Designing a nanobody against a BrnT family toxin

The starting design was a nanobody of 119 residues, and it had no dependable predicted position on its target, a bacterial toxin of the BrnT family. Every structure and binding effect described here was computed, not measured.

Target sequence: MIDWADVRGFDWDEGNSRKSVDKHSVSQAEAEQVSFNQPLLVVADPKHSALDPRYHALGITDDGRRLHVSFTLRAANTLIRVISARDMHRKERAIHDQTSESQT

Starting nanobody: QVKLEESGGGLVQAGRSLRLSCAASEHLSSLFAMGWFRQAPGKERESVAVIFGGGGYTSYADSVKGRFTISRDNAKKTLYLQMNSLKPEDTAVYYCAAKDPENLNLRSWGQGTQVTVSS

Predicted starting complex, target first:
């Protein structure tokens, strides 16, 4: 479980700053917007150990673009490090739409 | 739920500056993120600037980068938006918003403050 009260921002460096832009046309700003907008669904990736936890976020940008964001936590779980950000696939959109029906 | 109250809007000439304030009922460092949004007549509400967590990481819309600065004063529980080099297209109702870390699907809004930039 992520303690969101400890999260202070995002970890961008040369290793990840252009990856989602170059590969998926998703800007750093769009990926960050997912964390502020709603609805937001976050699940842990069960394929990763507790020493290198990974997470998947389904959320939306300010313009309504529906994104999948893969991320980990850095700096003693205080920074979100985006691994990749891309448009949702059909199954992901269906899951996210169910979540948005429960948001009022 | 945090209560938010904007102030500092008004009528201002293009090229001039204005600073918006947002008073919060809770300490800002206890919130996941705070931000400024704006809505022009006939348009959808859009993000302007966001400040995240206790560390102060900031993010800006491309249309305001270099002109607007988000900041906060934790002692006063107040979020600021410094708006320089204002343009008529910045005319909008500006809203303060905050997201509580205990429910990321709950975002609190202020009532808004009008900013009008005349040419």
């Amino acid at each position: 479980m992520i303690d969101w009260a400890d999260v202070r921002g995002f970890d961008w460096d040369e290793g990840n700053s252009r990856k989602s832009v170059d590969k998926h046309s998703v800007s750093q700003a769009e990926a960050e917007q997912v964390s502020f907008n709603q609805p937001l669904l976050v699940v842990a990736d069960p394929k990763h150990s507790a020493l290198d936890p990974r997470y998947h976020a389904l959320g939306i940008t300010d313009d309504g673009r529906r994104l999948h964001v893969s991320f980990t936590l850095r700096a003693a779980n205080t920074l979100i490090r985006v691994i990749s950000a891309r448009d949702m696939h059909r199954k992901e959109r269906a899951i996210h739409d169910q979540t948005s029906e429960s948001q009022t | 739920q945090v209560k938010l109250e904007e102030s500092g809007g008004g009528l201002v000439q293009a090229g001039r500056s204005l600073r918006l304030s947002c008073a919060a009922s809770e300490h800002l460092s206890s919130l996941f993120a705070m931000g400024w949004f704006r809505q022009a007549p006939g348009k959808e509400r859009e993000s302007v600037a966001v400040i995240f967590g206790g560390g102060g990481y900031t993010s800006y819309a491309d249309s305001v980068k270099g002109r607007f600065t988000i900041s906060r004063d934790n002692a006063k529980k107040t979020l600021y938006l410094q708006m320089n080099s204002l343009k008529p297209e910045d005319t909008a109702v500006y809203y303060c918003a905050a997201k509580d870390p205990e429910n990321l699907n709950l975002r609190s809004w202020g009532q808004g403050t009008q900013v009008t930039v005349s040419s």

Residues are numbered sequentially along each chain, not by an antibody scheme. Each design carried one or two replacements in the binder and was compared with the template, meaning the best design up to that point.

S29→D, in CDR1, left the predicted complex about as stable as before. The aspartate added a negative charge but made no lasting contact with the target, and the starting design remained the template.

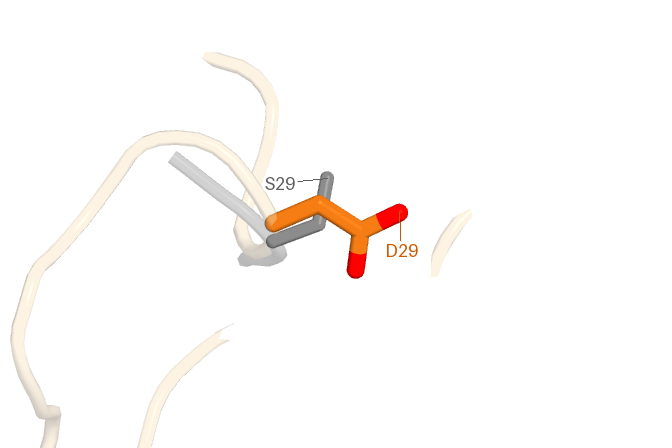
S29→D, with no target residue near enough to draw; close-ups show old side chains in gray, new ones in orange and target residues in blue. These views use one predicted model apiece and draw its polar contacts as dashes; the text counts only contacts that most of the models share.

The CDR3 variant P101→N showed a loss in predicted affinity. Proline restricts a loop's backbone, so asparagine may have loosened CDR3. With neither version reliably placed, contacts could not explain the loss.

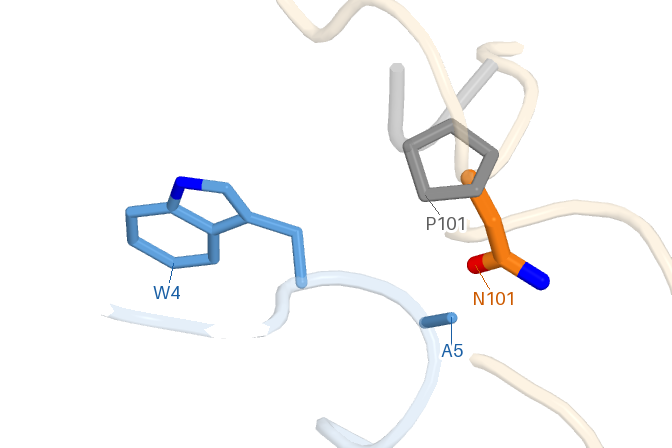
P101→N with target W4 and A5.

The binder with V50→T + Y57→V was expected to bind less avidly than the template. These CDR2 replacements made one side chain more polar and removed an aromatic ring from the other. The placement stayed uncertain, and neither could be blamed individually.

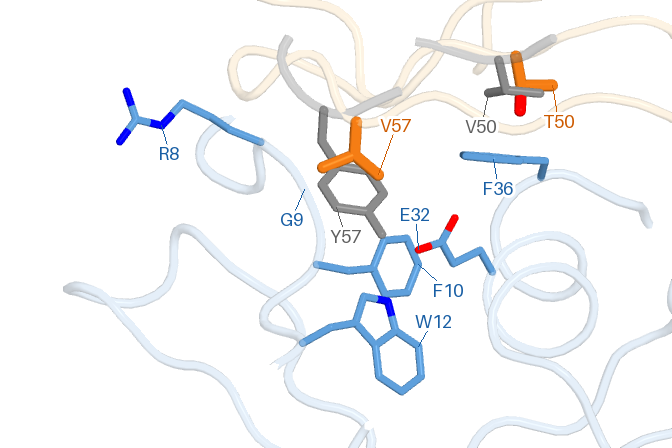
V50→T + Y57→V with target R8, G9, F10, W12, E32 and F36.

For A33→L + L106→E, predicted binding improved greatly. The binder now took up a defined position, with L33 in CDR1 resting against the target's helical S35 and F36, while E106 in CDR3 only grazed target Q38. Leucine reaches farther than alanine and plausibly gave the phenylalanine ring a nonpolar partner, although the two replacements were not separated here. This design became the template.

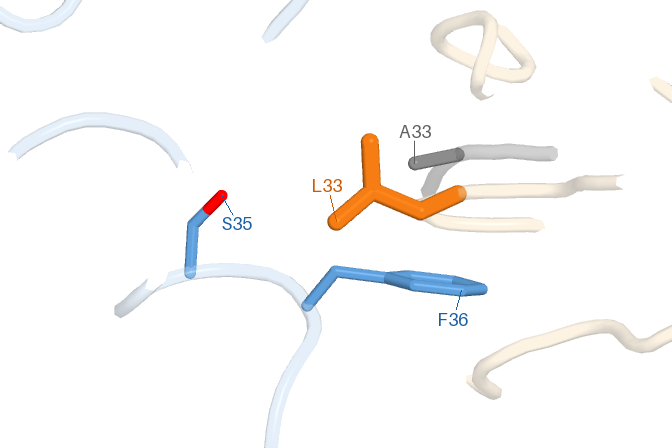
A33→L with target S35 and F36.

F52→W, in CDR2, was computed to be strongly unfavorable for binding. The phenylalanine had lain along the target loop of V7, R8, G9 and F10, and tryptophan kept those contacts while also reaching target S35 and I80. Binder S47 and S59 gained hydrogen bonds to target D62 and E32, but binder K99 lost its bond to the backbone of target N37. The larger ring may have shifted the whole binder into a poorer fit despite the added contacts.

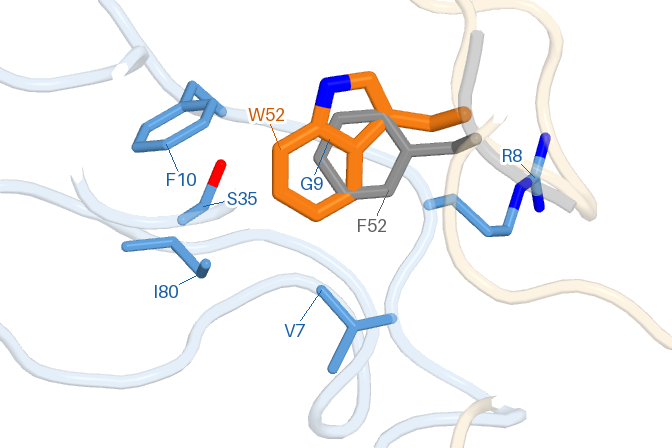
F52→W with target V7, R8, G9, F10, S35 and I80.

L33→D sharply destabilized the modelled complex. Where leucine had covered target S35 and F36, aspartate left the binder without a reliable placement. Burying a carboxylate against a phenyl ring costs it its water and offers little in return, which probably accounted for the loss.

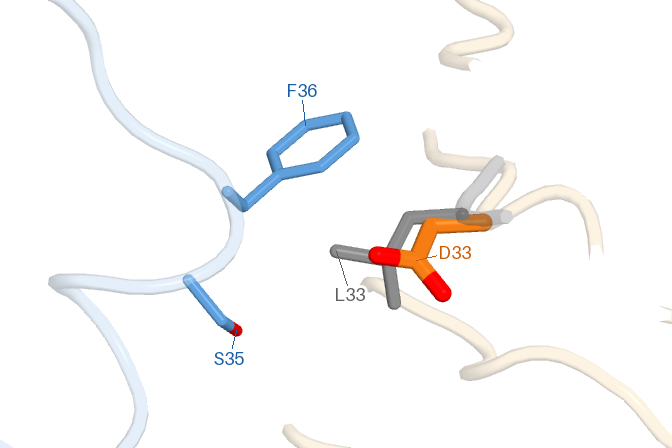
L33→D, laid onto the template's pose, with target S35 and F36.

The variant S59→K + P101→M suffered a large loss in predicted affinity. In the template, S59 in CDR2 had only brushed target E32, while P101 sat against the target's helical W4 and A5. The variant had no settled position. Proline suits the face of an indole ring and stiffens its own loop, and both designs that removed it did worse, but the lysine could also have contributed here.

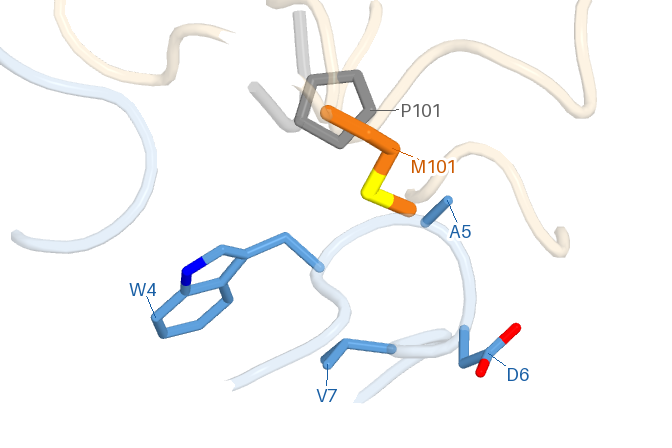
P101→M, laid onto the template's pose, with target W4, A5, D6 and V7.

The binder with R107→Y in CDR3 was predicted to bind less avidly than the template. Arginine had lain against target F36 and Q38, whereas tyrosine touched Q38 and hydrogen-bonded to the backbone of F36. CDR2 gained contacts, but CDR3 gave up several: binder K99 and N105 lost hydrogen bonds to target N37 and Q38, and binder L104 left target L40. A rigid ring may have suited this loop less well than a flexible arginine.

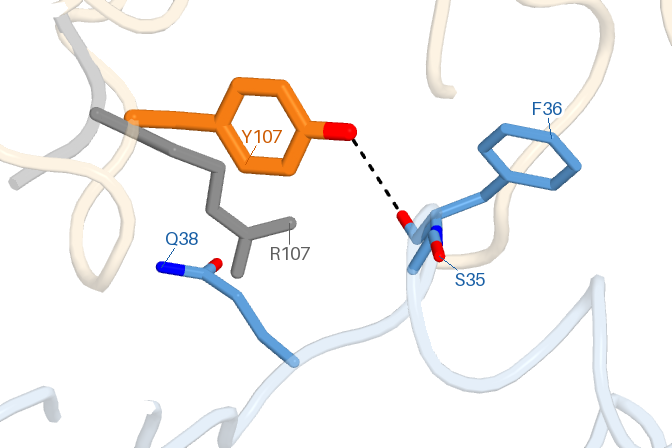
R107→Y with target S35, F36 and Q38, the old binder laid onto the new pose.

With L33→T, predicted binding deteriorated severely. The leucine's contacts with target S35 and F36 gave way to an uncertain placement. Threonine is uncharged, so charge alone could not explain the sensitivity of this position. A long enough nonpolar side chain seemed to be needed.

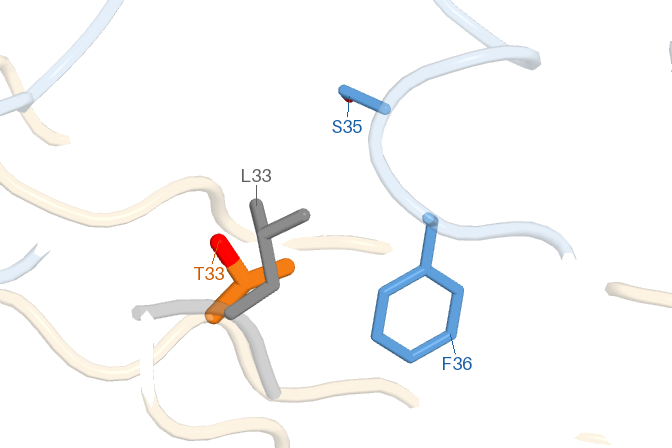
L33→T, laid onto the template's pose, with target S35 and F36.

G35→H, in the binder's CDR1, was favorable for predicted binding. Glycine had hardly reached target F36, whereas histidine settled against it, perhaps filling an empty space beside the ring. Binder Y57 gained a backbone-to-backbone hydrogen bond with target R8, and binder R107 bonded to the backbone of target F36, while binder K99 lost a bond to the backbone of target S35. This design became the template.

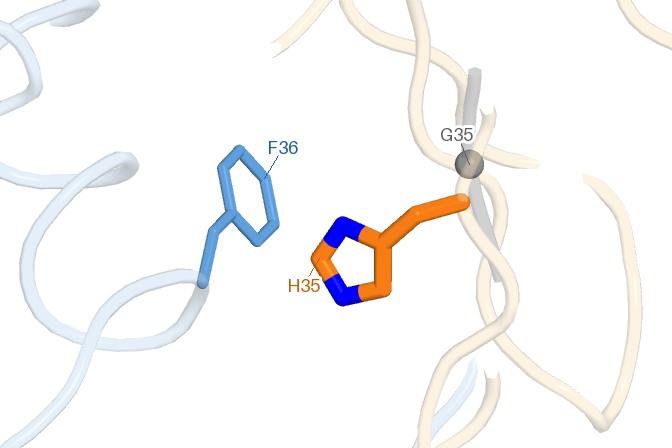
G35→H with target F36.

L33→W destabilized the computed complex. Leucine in this template touched only target F36, while tryptophan also reached F10 and S35 and hydrogen-bonded to the S35 backbone. CDR3 gained contacts too, but binder F52 came away from target F36 and binder Y57 from target G9. The bulky indole apparently made its contacts at the expense of CDR2, suggesting an upper size limit at position 33.

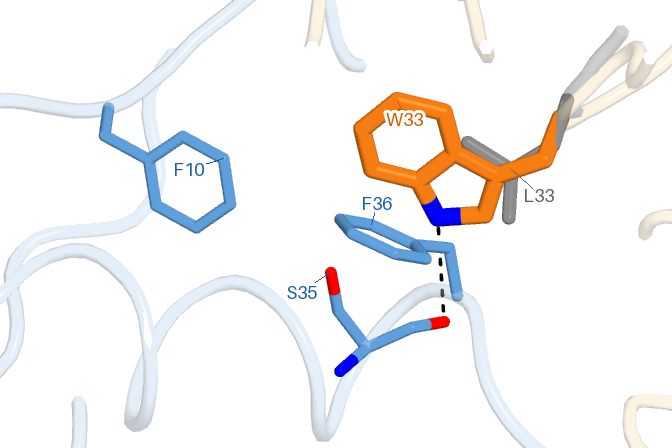
L33→W with target F10, S35 and F36.

The variant Y57→E showed essentially no change in predicted affinity. Tyrosine had lain against target G9, F10 and E32 and hydrogen-bonded to E32. Glutamate kept the G9 contact and bonded to the F10 backbone, but it brought a like charge close to E32, and binder H35 lost its contact with target F36. Both residues made the backbone bond with target R8, which needs no particular side chain and may explain the tolerance. The template kept its tyrosine.

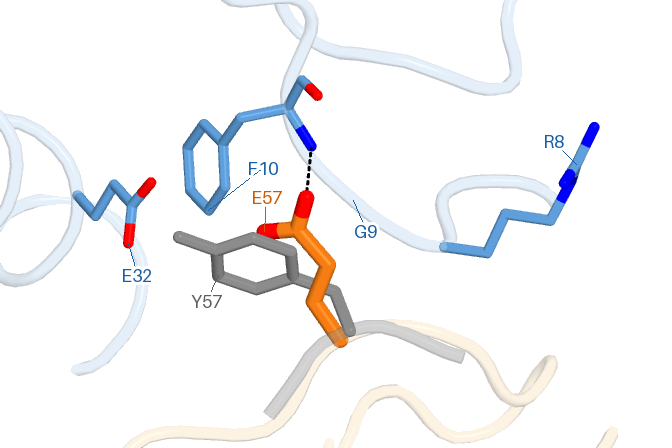
Y57→E with target R8, G9, F10 and E32.

The binder with N103→L + N105→S in CDR3 was expected to bind far less avidly than the template. Binder position 103 made no lasting contact with either side chain. N105, however, had hydrogen-bonded to target Q38 and the backbone of L40 while touching target P39 and Q103, and serine only skimmed Q38 and L40. The contacts pointed toward position 105, though the pair could not establish that.

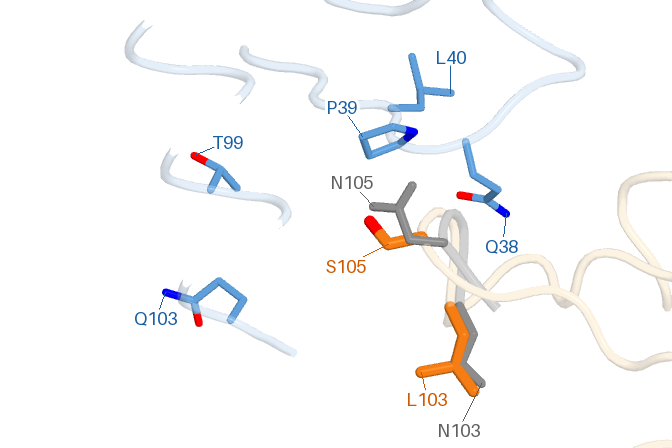
N103→L + N105→S with target Q38, P39, L40, T99 and Q103.

For M34→L, in CDR1, binding probably improved. Neither residue made steady contact with the target, and this position usually faces the nanobody's core. Binder K99 exchanged its hydrogen bond to the backbone of target N37 for one to target Q38. Leucine may have adjusted the support beneath the loops, an indirect effect that the contacts could not confirm. This design became the template.

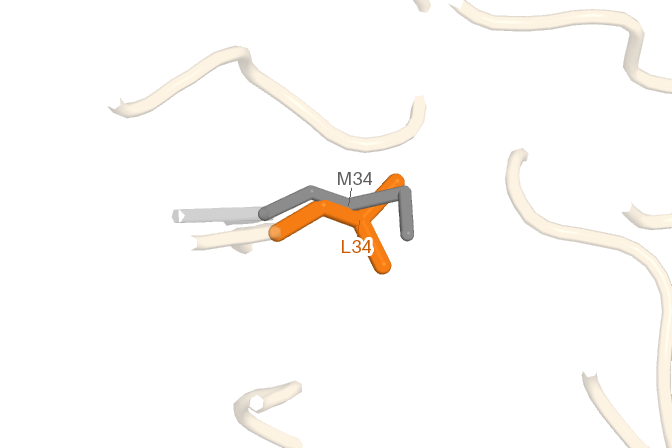
M34→L, with no target residue near enough to draw.

S30→K + L33→W was predicted to be strongly unfavorable for binding. Binder position 30 only grazed target A5, as serine or as lysine. Tryptophan again spread over target F10, S35 and F36, and again binder F52 and Y57 lost their respective contacts with target F36 and G9. Binder K99 also lost its bond to target Q38. The repeated pattern suggested crowding by tryptophan, although the lysine's share was unknown.

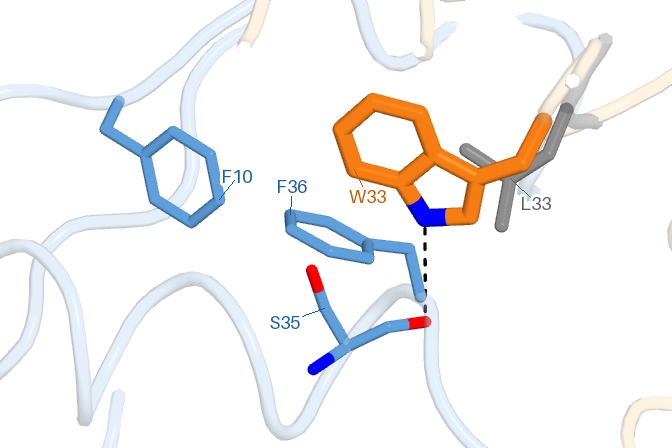
L33→W with target F10, S35 and F36.

S29→D + N103→L left the stability of the modelled complex about unchanged. Binder position 29 just brushed target A5 before and after, and position 103 still made no lasting contact. Binder L104 slipped off target L40 at no evident cost. The template was retained, and the tolerance of L103 here made it a less likely cause of the earlier loss with S105.

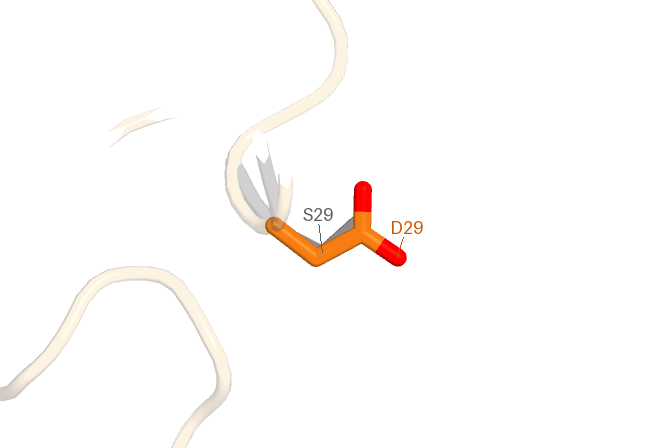
S29→D, with no target residue near enough to draw.

The variant E102→D + N105→S showed a large loss in predicted affinity. Neither acid at binder position 102 engaged the target steadily. N105 had touched target P39, L40 and Q103, with hydrogen bonds to the L40 backbone and to Q103, but serine kept only its links to Q103. Binder K99 also lost its bond to target Q38. The shorter side chain seemed less able to span this patch, though it was again not tested alone.

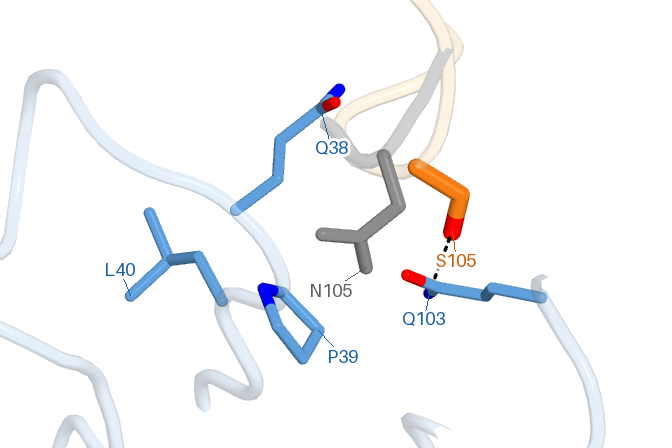
N105→S with target Q38, P39, L40 and Q103.

Made on the current template, N103→L + N105→S was again predicted to bind far less avidly. L103 still made no lasting contact, but serine this time kept both hydrogen bonds, losing only its packing against target L40. Binder K99 switched from target Q38 back to the N37 backbone, and binder L104 reached target V42. These small shifts did not explain so large a loss. Still, every design containing S105 had fared much worse, which implicated the removal of the asparagine.

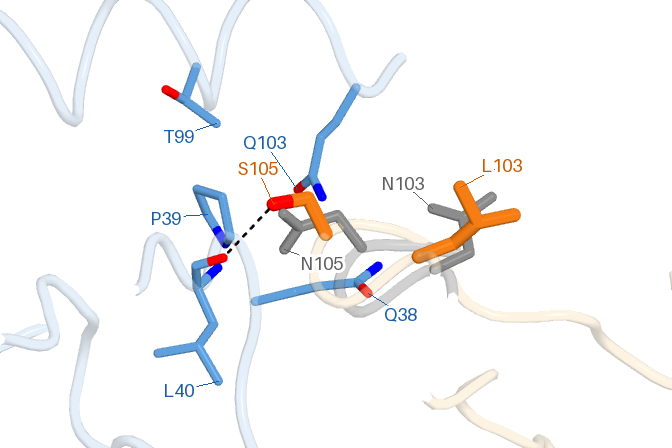
N103→L + N105→S with target Q38, P39, L40, T99 and Q103.

With S29→D alone on this template, binding probably persisted unchanged. Aspartate, like serine, made only glancing contact with target A5, and binder Y57 lost its contact with target G9 without apparent penalty. Position 29 seemed too peripheral for the charge to matter, and the template stood.

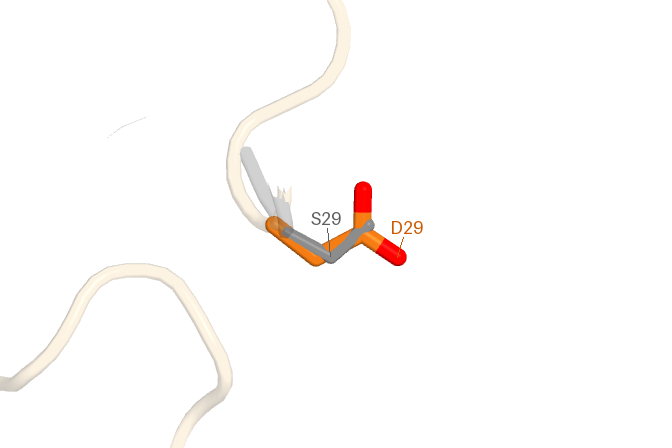
S29→D, with no target residue near enough to draw.

The best design overall therefore carried A33→L + M34→L + G35→H + L106→E. It was predicted to bind far better than the starting design, with a confidently modelled interface.

Final nanobody: QVKLEESGGGLVQAGRSLRLSCAASEHLSSLFLLHWFRQAPGKERESVAVIFGGGGYTSYADSVKGRFTISRDNAKKTLYLQMNSLKPEDTAVYYCAAKDPENLNERSWGQGTQVTVSS

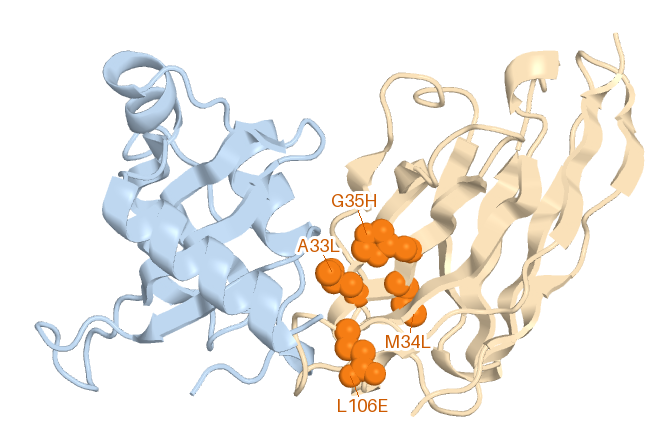
The final complex, with the target in pale blue, the binder in pale orange and the side chains that differ from the start as orange spheres.

The predictions favored a binder that surrounded target F36 with well-fitted nonpolar and aromatic side chains, supplied by L33, V50, F52 and Y57. Leucine was the best residue tried at position 33, where aspartate and threonine lost the defined placement and tryptophan seemed too large. Histidine was preferred to glycine at binder position 35, although its contact with F36 did not persist in the final model, and leucine was preferred to methionine at 34. Along the target's V7 to F10 loop, the models favored phenylalanine over tryptophan at binder position 52, while position 57 accepted tyrosine or glutamate with its backbone bond to target R8 intact.

On the other parts of the site, target W4 was met by the nonpolar binder residues F32, P101 and L104, and the target's F36 to L40 stretch by the hydrogen-bonding binder residues K99, N105 and R107. The predictions favored keeping proline at 101, asparagine at 105 and arginine at 107, while binder positions 29 and 103 appeared permissive. They argued against short polar residues at 33, serine at 105, and larger rings that gained contacts of their own while disturbing those around them.